Designing a minibinder against single-stranded DNA-binding protein

Target sequence: MAGSLNKVLLIGRLGADPEIKQMVNGKSVARLSLATSQSWKDKTTGEKKEKTEWHRIVVFNDGLVNVVQQYLKKGAQIYVEGQIATRKWKDEQSGQDKYSTEIVIQGYNSSLTMLGGGNTGGGIQNDNTQGPANNFEDSPQTSNDMDDEIPF

Starting minibinder sequence: SKVLEIKEERKDKTFYVYIVTLENGKGKRLTAIIAFTVREGVPEEEVRKRLERMIEIAKKLVDELS

This is the structural model for those sequences.
Amino acid sequence: MAGSLNKVLLIGRLGADPEIKQMVNGKSVARLSLATSQSWKDKTTGEKKEKTEWHRIVVFNDGLVNVVQQYLKKGAQIYVEGQIATRKWKDEQSGQDKYSTEIVIQGYNSSLTMLGGGNTGGGIQNDNTQGPANNFEDSPQTSNDMDDEIPF
Amino acid sequence: SKVLEIKEERKDKTFYVYIVTLENGKGKRLTAIIAFTVREGVPEEEVRKRLERMIEIAKKLVDELS
């Protein structure tokens, strides 16, 4: 990078099926909800503790979107390389500026590695042709798919 | 874990997809799908090195699952 570096590397699991949408210009975009977790024992009580961070991943490259659509489901373990970006919009209901920090996968030097976390060899892979039932709900208003119990 | 097979699923000037079959320490076979983009004109050796790095990451992921 000429004079700066913006690179994010994450390994985690999807908390929902990917959301695939087509932009106005006809190109596809995929949105992923990715969980990363830390576990430790509490220093005082000895109890197991866990902290989960949720990341919004946005994929703009059509080839990568096709891979996402074809192979990724809720629970899949993935590795991504991308860039952090914050987008701004005005909330229609409140009139306030809203911000979302996202990990953007686009351009050259983008990477996606996925393991078939129990789903790759399973059953009907063709449910990609029907689209996932899950819609995006990564907006700040209704993030209700938080599930700390997603196993690794 | 060890690599059993690498299949090049897709190759064009800027986009590569490989399907890599791995075996964990228990003998279970797992599949990694490795996809990445490169700038146009990058040497083939650079693509190969990137794949090797990505495979090492996939092996670590498989080891964590076992």

All structures and binding effects described here are computed, and only experiments could confirm them.

1. Changing the starting binder by A35E and A58S gives a large predicted loss, and the variant has no reliable bound structure. Binder Ala35 originally rests against target Val67 and makes a backbone hydrogen bond to target Leu112. A charged glutamate probably fits this nonpolar spot poorly, though the change at Ala58, which only grazes the target, may contribute. The starting design remains the template, the best design so far and the basis for the next variant.

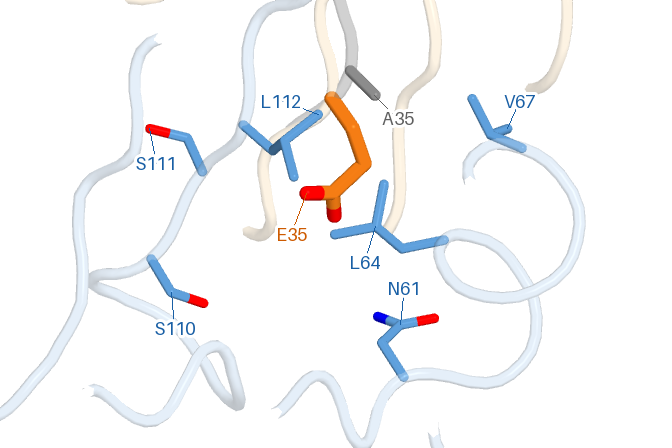
A35E, with the old side chain in gray, the new one in orange, and target residues including Leu64, Val67 and Leu112 in blue. Here and below, any dashes link polar atoms that lie close in one sampled model; the discussion ignores those that don't recur across predictions.

2. With I33G, T37R, R50S and I57L, predicted affinity decreases sharply, and no credible complex forms. In the template, Ile33 lies against target Tyr71 and Met114, while Thr37 and Arg50 hydrogen-bond to the target around Ser110. Glycine removes a hydrophobic side chain and tends to weaken strands, and serine lacks arginine's reach, so several supports may fail together.

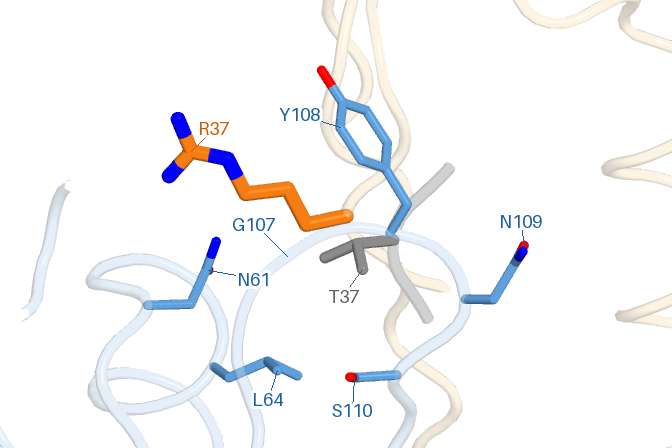
T37R beside target Gly107, Tyr108, Asn109 and Ser110.

3. The pair I19Y and I57L is predicted to impair binding. Binder Tyr19 packs against and hydrogen-bonds to target Tyr71, which isoleucine only brushed, and Leu57 keeps the contact with target Tyr79. These contacts do not explain the loss, so the variant is dropped despite its fuller-looking interface.

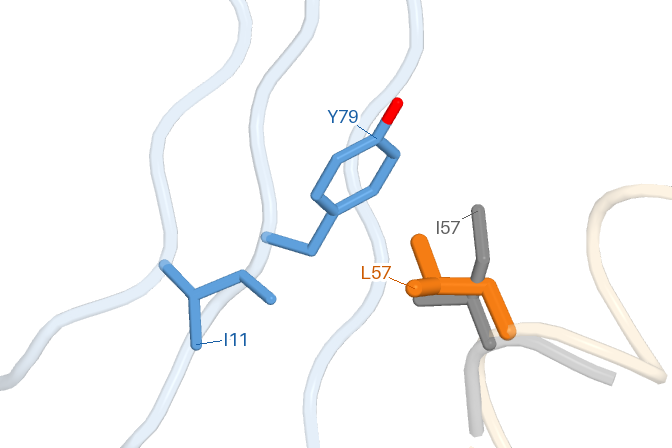
I57L with target Ile11 and Tyr79.

4. Combining I33N, I34N, T37Y and R39N is expected to reduce affinity greatly, and the binder cannot be placed with confidence. Its Ile33 and Ile34 had covered target Tyr71, Met114 and Thr113, and its Arg39 had lain against target Tyr108. Two asparagines in place of hydrophobic, strand-favoring residues plausibly undermine the strand that pairs with the target, although no change is tested alone.

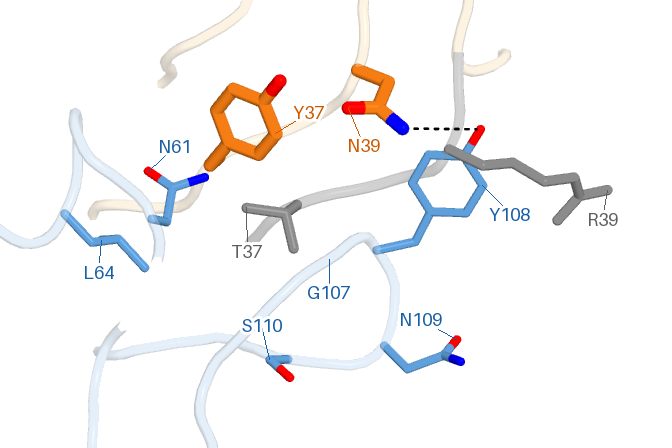
T37Y and R39N near target Asn61, Leu64 and Gly107 through Ser110.

5. A35K, V38H, M54L and E64H together produce a large predicted loss, with no dependable binding arrangement. Binder Met54 had packed against target Tyr79 and Ser111, whereas Val38 and Glu64 had little or no target contact. Both charges have now appeared at position 35 in heavily penalized variants, suggesting that the space beside target Val67 suits a small, nonpolar residue.

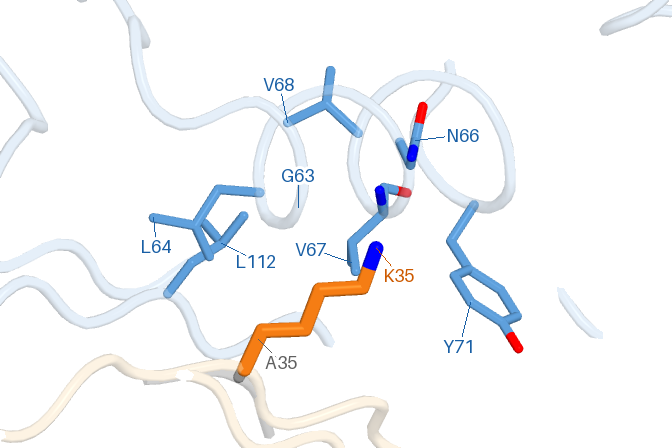
A35K, overlaid on the template's bound position, near target Leu64, Val67 and Leu112.

6. With E9L, F36L, A58R and V62L, predicted binding is reduced. Binder Leu9 gains packing on target Tyr71, and Arg58 hydrogen-bonds to the backbone of target Leu115. However, Leu36 largely gives up phenylalanine's contact with target Ser111, and Leu62 loses valine's contact with Leu115. The binder also shifts, separating its Phe15 from target Leu64 and breaking the bond from its Arg50 to Ser111. The new contacts apparently fail to repay this rearrangement.

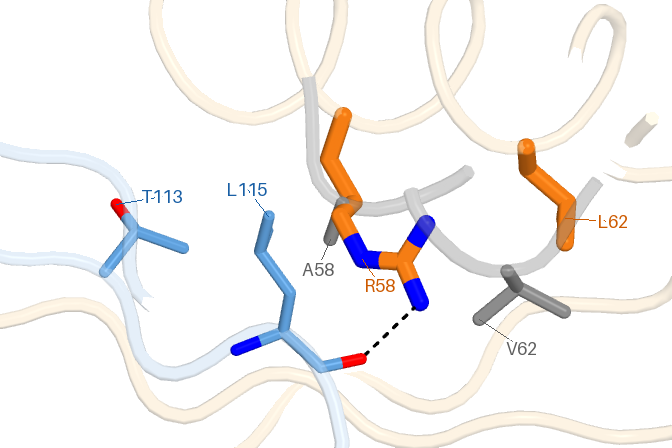
A58R and V62L with target Thr113 and Leu115.

7. I33V and V38L leave predicted binding essentially unchanged. Binder Val33 preserves the packing on target Tyr71 and Met114 and the backbone bond to Met114, so a smaller branched hydrophobic residue seems sufficient. Position 38 stays peripheral. A new salt bridge from binder Arg50 to target Glu81 brings no evident net benefit, and the template is retained.

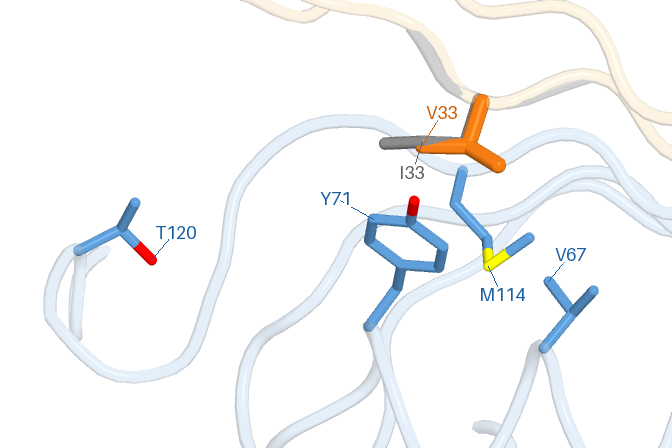
I33V with target Val67, Tyr71 and Met114.

8. The changes F15H, A32D, F36I and V38I are predicted to impair binding severely, leaving no trustworthy model of the complex. Binder Phe15 had rested on Gly63 and Leu64 of a target helix, and Phe36 on target Ser111. Histidine offers a more polar ring, while Asp32 would bring charge near hydrophobic target Met114 and Leu115. Any of these disturbances could contribute.

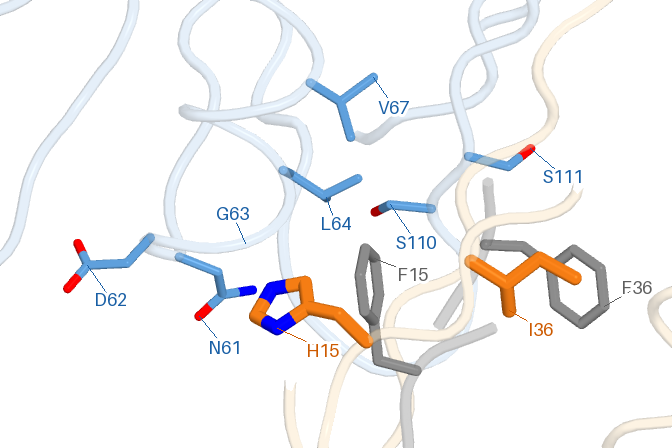
F15H and F36I with target Gly63, Leu64, Ser110 and Ser111.

9. Predicted affinity decreases with F36K and L65I. Binder Lys36 still touches target Ser111, and Ile65 gains packing on target Gln77, but binder Arg50 loses its contacts with target Asn109, Ser110 and Ser111. Phenylalanine may help position Arg50, whereas a nearby lysine could repel it.

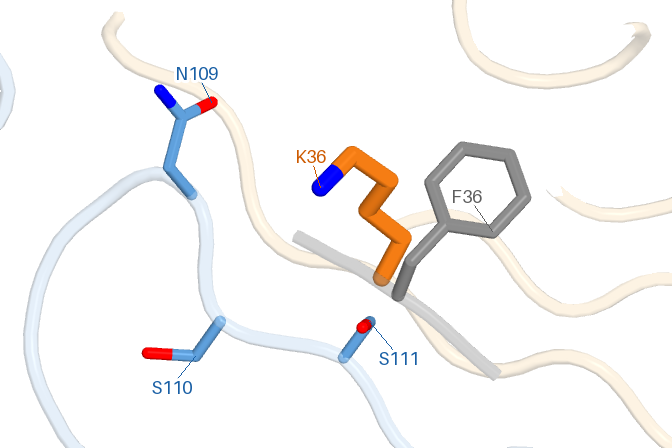
F36K beside target Asn109, Ser110 and Ser111.

10. For R10L and V62I, predicted binding is about the same. Binder position 10 gives up faint contacts with target Gly63 and Asn66, and position 62 no longer packs on target Leu115. Neither interaction appears essential, but with no gain the starting design stays as the template.

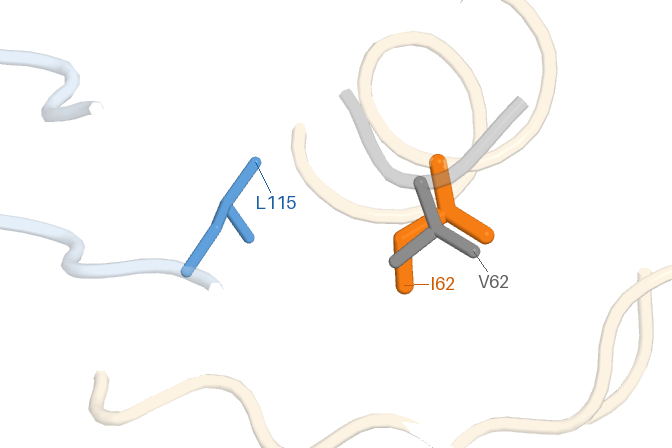
V62I near target Leu115.

11. I33M, V38F, R50Y and R53K yield a predicted loss. Binder Met33 keeps isoleucine's contacts, and Phe38 remains peripheral. Tyr50 hydrogen-bonds to target Glu81 and Ser111 but abandons arginine's contacts with Asn109 and Ser110. Lys53 fails to maintain the salt bridge to target Glu81, and binder Met54 leaves Ser111. The two arginine replacements are the likelier causes, since their contacts change most.

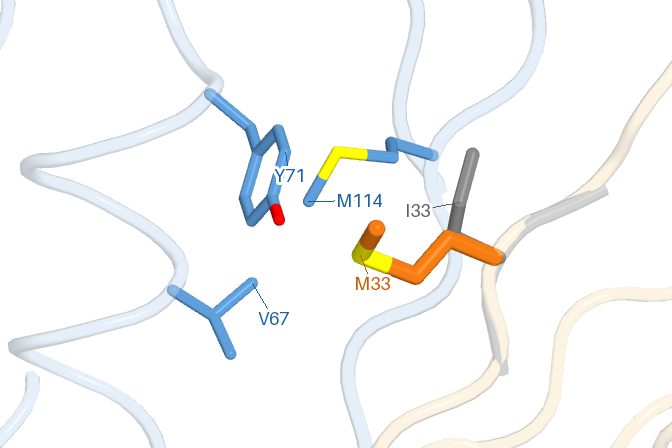
I33M, with the template overlaid on the variant's bound position, beside target Val67, Tyr71 and Met114.

12. With L61M and L65D, predicted binding is improved. Binder Met61 retains leucine's packing on target Ile11, Gln77 and Leu115 and extends it to Ile78 and Tyr79, probably because its flexible chain can follow the surface. Asp65 forms a salt bridge with target Arg13, which leucine merely grazed, and binder Arg39 gains a hydrogen bond to target Tyr108. Either change could account for the gain, and both enter the new template.

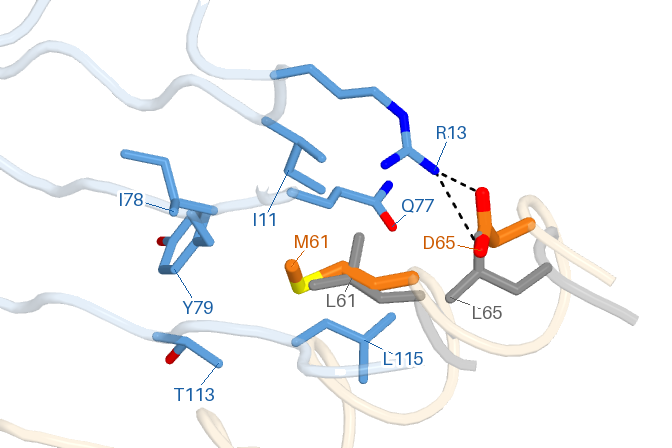
L61M and L65D with target Ile11, Arg13, Gln77, Ile78, Tyr79 and Leu115.

13. Adding K7R, L30R, T37F and M54H is expected to enhance affinity. Binder Phe37 trades several of threonine's hydrogen bonds for packing against target Asn61, Leu64, Gly107, Tyr108 and Ser110, keeping the backbone bond to Ser110. His54 packs on target Tyr79 and Ser111 and hydrogen-bonds to Ser111, while binder Arg50 and Arg39 lose their bonds to Ser111 and Tyr108, respectively. Binder Arg7 and Arg30 make little or no contact, so positions 37 and 54 are the more plausible sources of the gain. All four changes join the template.

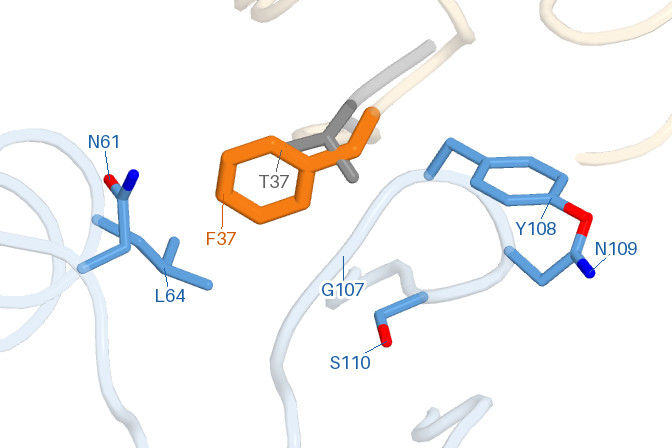
T37F among target Asn61, Leu64, Gly107, Tyr108 and Ser110.

14. Predicted affinity decreases when R30K, F37I, R50I and R53H are introduced. Binder Ile37 keeps most of phenylalanine's contacts, and Lys30 stays marginal. Ile50, however, loses the hydrogen bond to the backbone of target Ser110, and His53 loses the salt bridge to target Glu81. As in variant 11, replacing both arginines probably costs useful polar interactions, though the smaller residue at 37 may also matter. The template is kept.

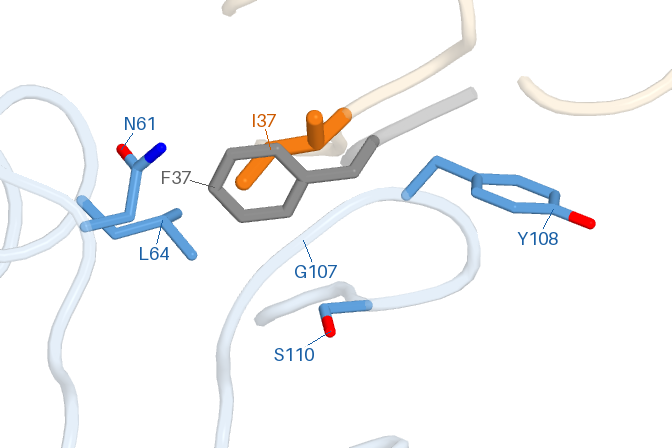
F37I with target Asn61, Leu64, Gly107, Tyr108 and Ser110.

15. F15H, R29Q, A32K and R39F bring a large predicted loss and no convincing bound structure. The changes affect binder Phe15, which covered target Gly63 and Leu64, and Arg39, which lay against target Tyr108; Arg29 had no steady contact. As in variant 8, histidine at 15 accompanies a charge at 32, so their effects cannot be separated.

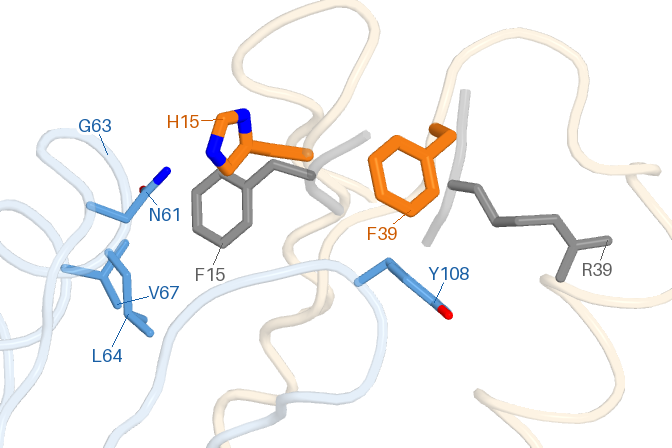
F15H and R39F, overlaid on the template's bound position, with target Gly63, Leu64 and Tyr108.

16. With A32K, F36T, V38M and M61Y, predicted binding is greatly reduced. Binder Lys32 reaches target Leu115, Thr36 still touches Ser111, and Met38 stays peripheral, but Tyr61 loses methionine's packing on target Gln77, Ile78 and Tyr79. The binder shifts and makes new hydrogen bonds to target Tyr79 and Thr113, while those from its Thr31, Arg50 and His54 to target Gly116, Ser110 and Ser111 break. Larger side chains at 32 and 61 may push it out of place.

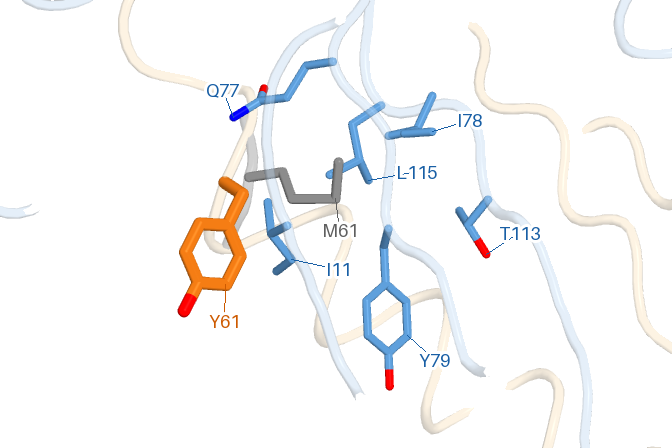
M61Y with target Ile11, Gln77, Ile78, Tyr79 and Leu115.

The best design overall is variant 13, which carries K7R, L30R, T37F, M54H, L61M and L65D and shows a large predicted gain over the start.

Final minibinder sequence: SKVLEIREERKDKTFYVYIVTLENGKGKRRTAIIAFFVREGVPEEEVRKRLERHIEIAKKMVDEDS

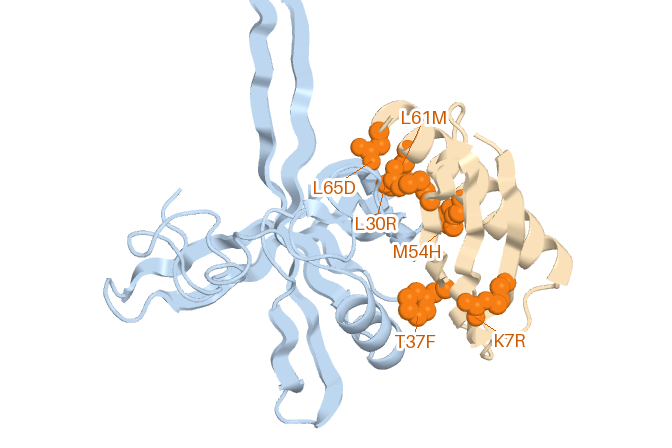
The final complex, with the target in pale blue, the binder in pale orange, and side chains that differ from the start as orange spheres.

The predictions favor a binder strand that pairs with the target's backbone, joining binder residues 31, 33, 35 and 37 to target Gly116, Met114, Leu112 and Ser110. Along this strand they favor isoleucine or valine at 33, isoleucine at 34, small alanines at 32 and 35, and phenylalanines at 36 and 37. On either side, binder Phe15 covers target Gly63 and Leu64, and binder Arg39 lies against target Tyr108.

On the binder's helix, the favored pattern is Arg50 bonding to the backbone of target Ser110, Arg53 pairing with Glu81, and His54 bonding to Ser111. Ile57 and a flexible Met61 cover the target surface around Tyr79 and Ile11, and an acidic residue at 65 meets target Arg13. Binder positions 10, 38 and 62 appear more tolerant.

The predictions disfavor charge at 32 and 35, glycine or asparagine at 33, histidine at 15, tyrosine at 61, and replacement of Phe36 or both helix arginines. Each of these comes from variants with several changes, so they are guides rather than isolated effects. Position 37 shows the need for that caution: phenylalanine appears in a predicted gain, while the similar tyrosine appears in a large predicted loss alongside other drastic changes.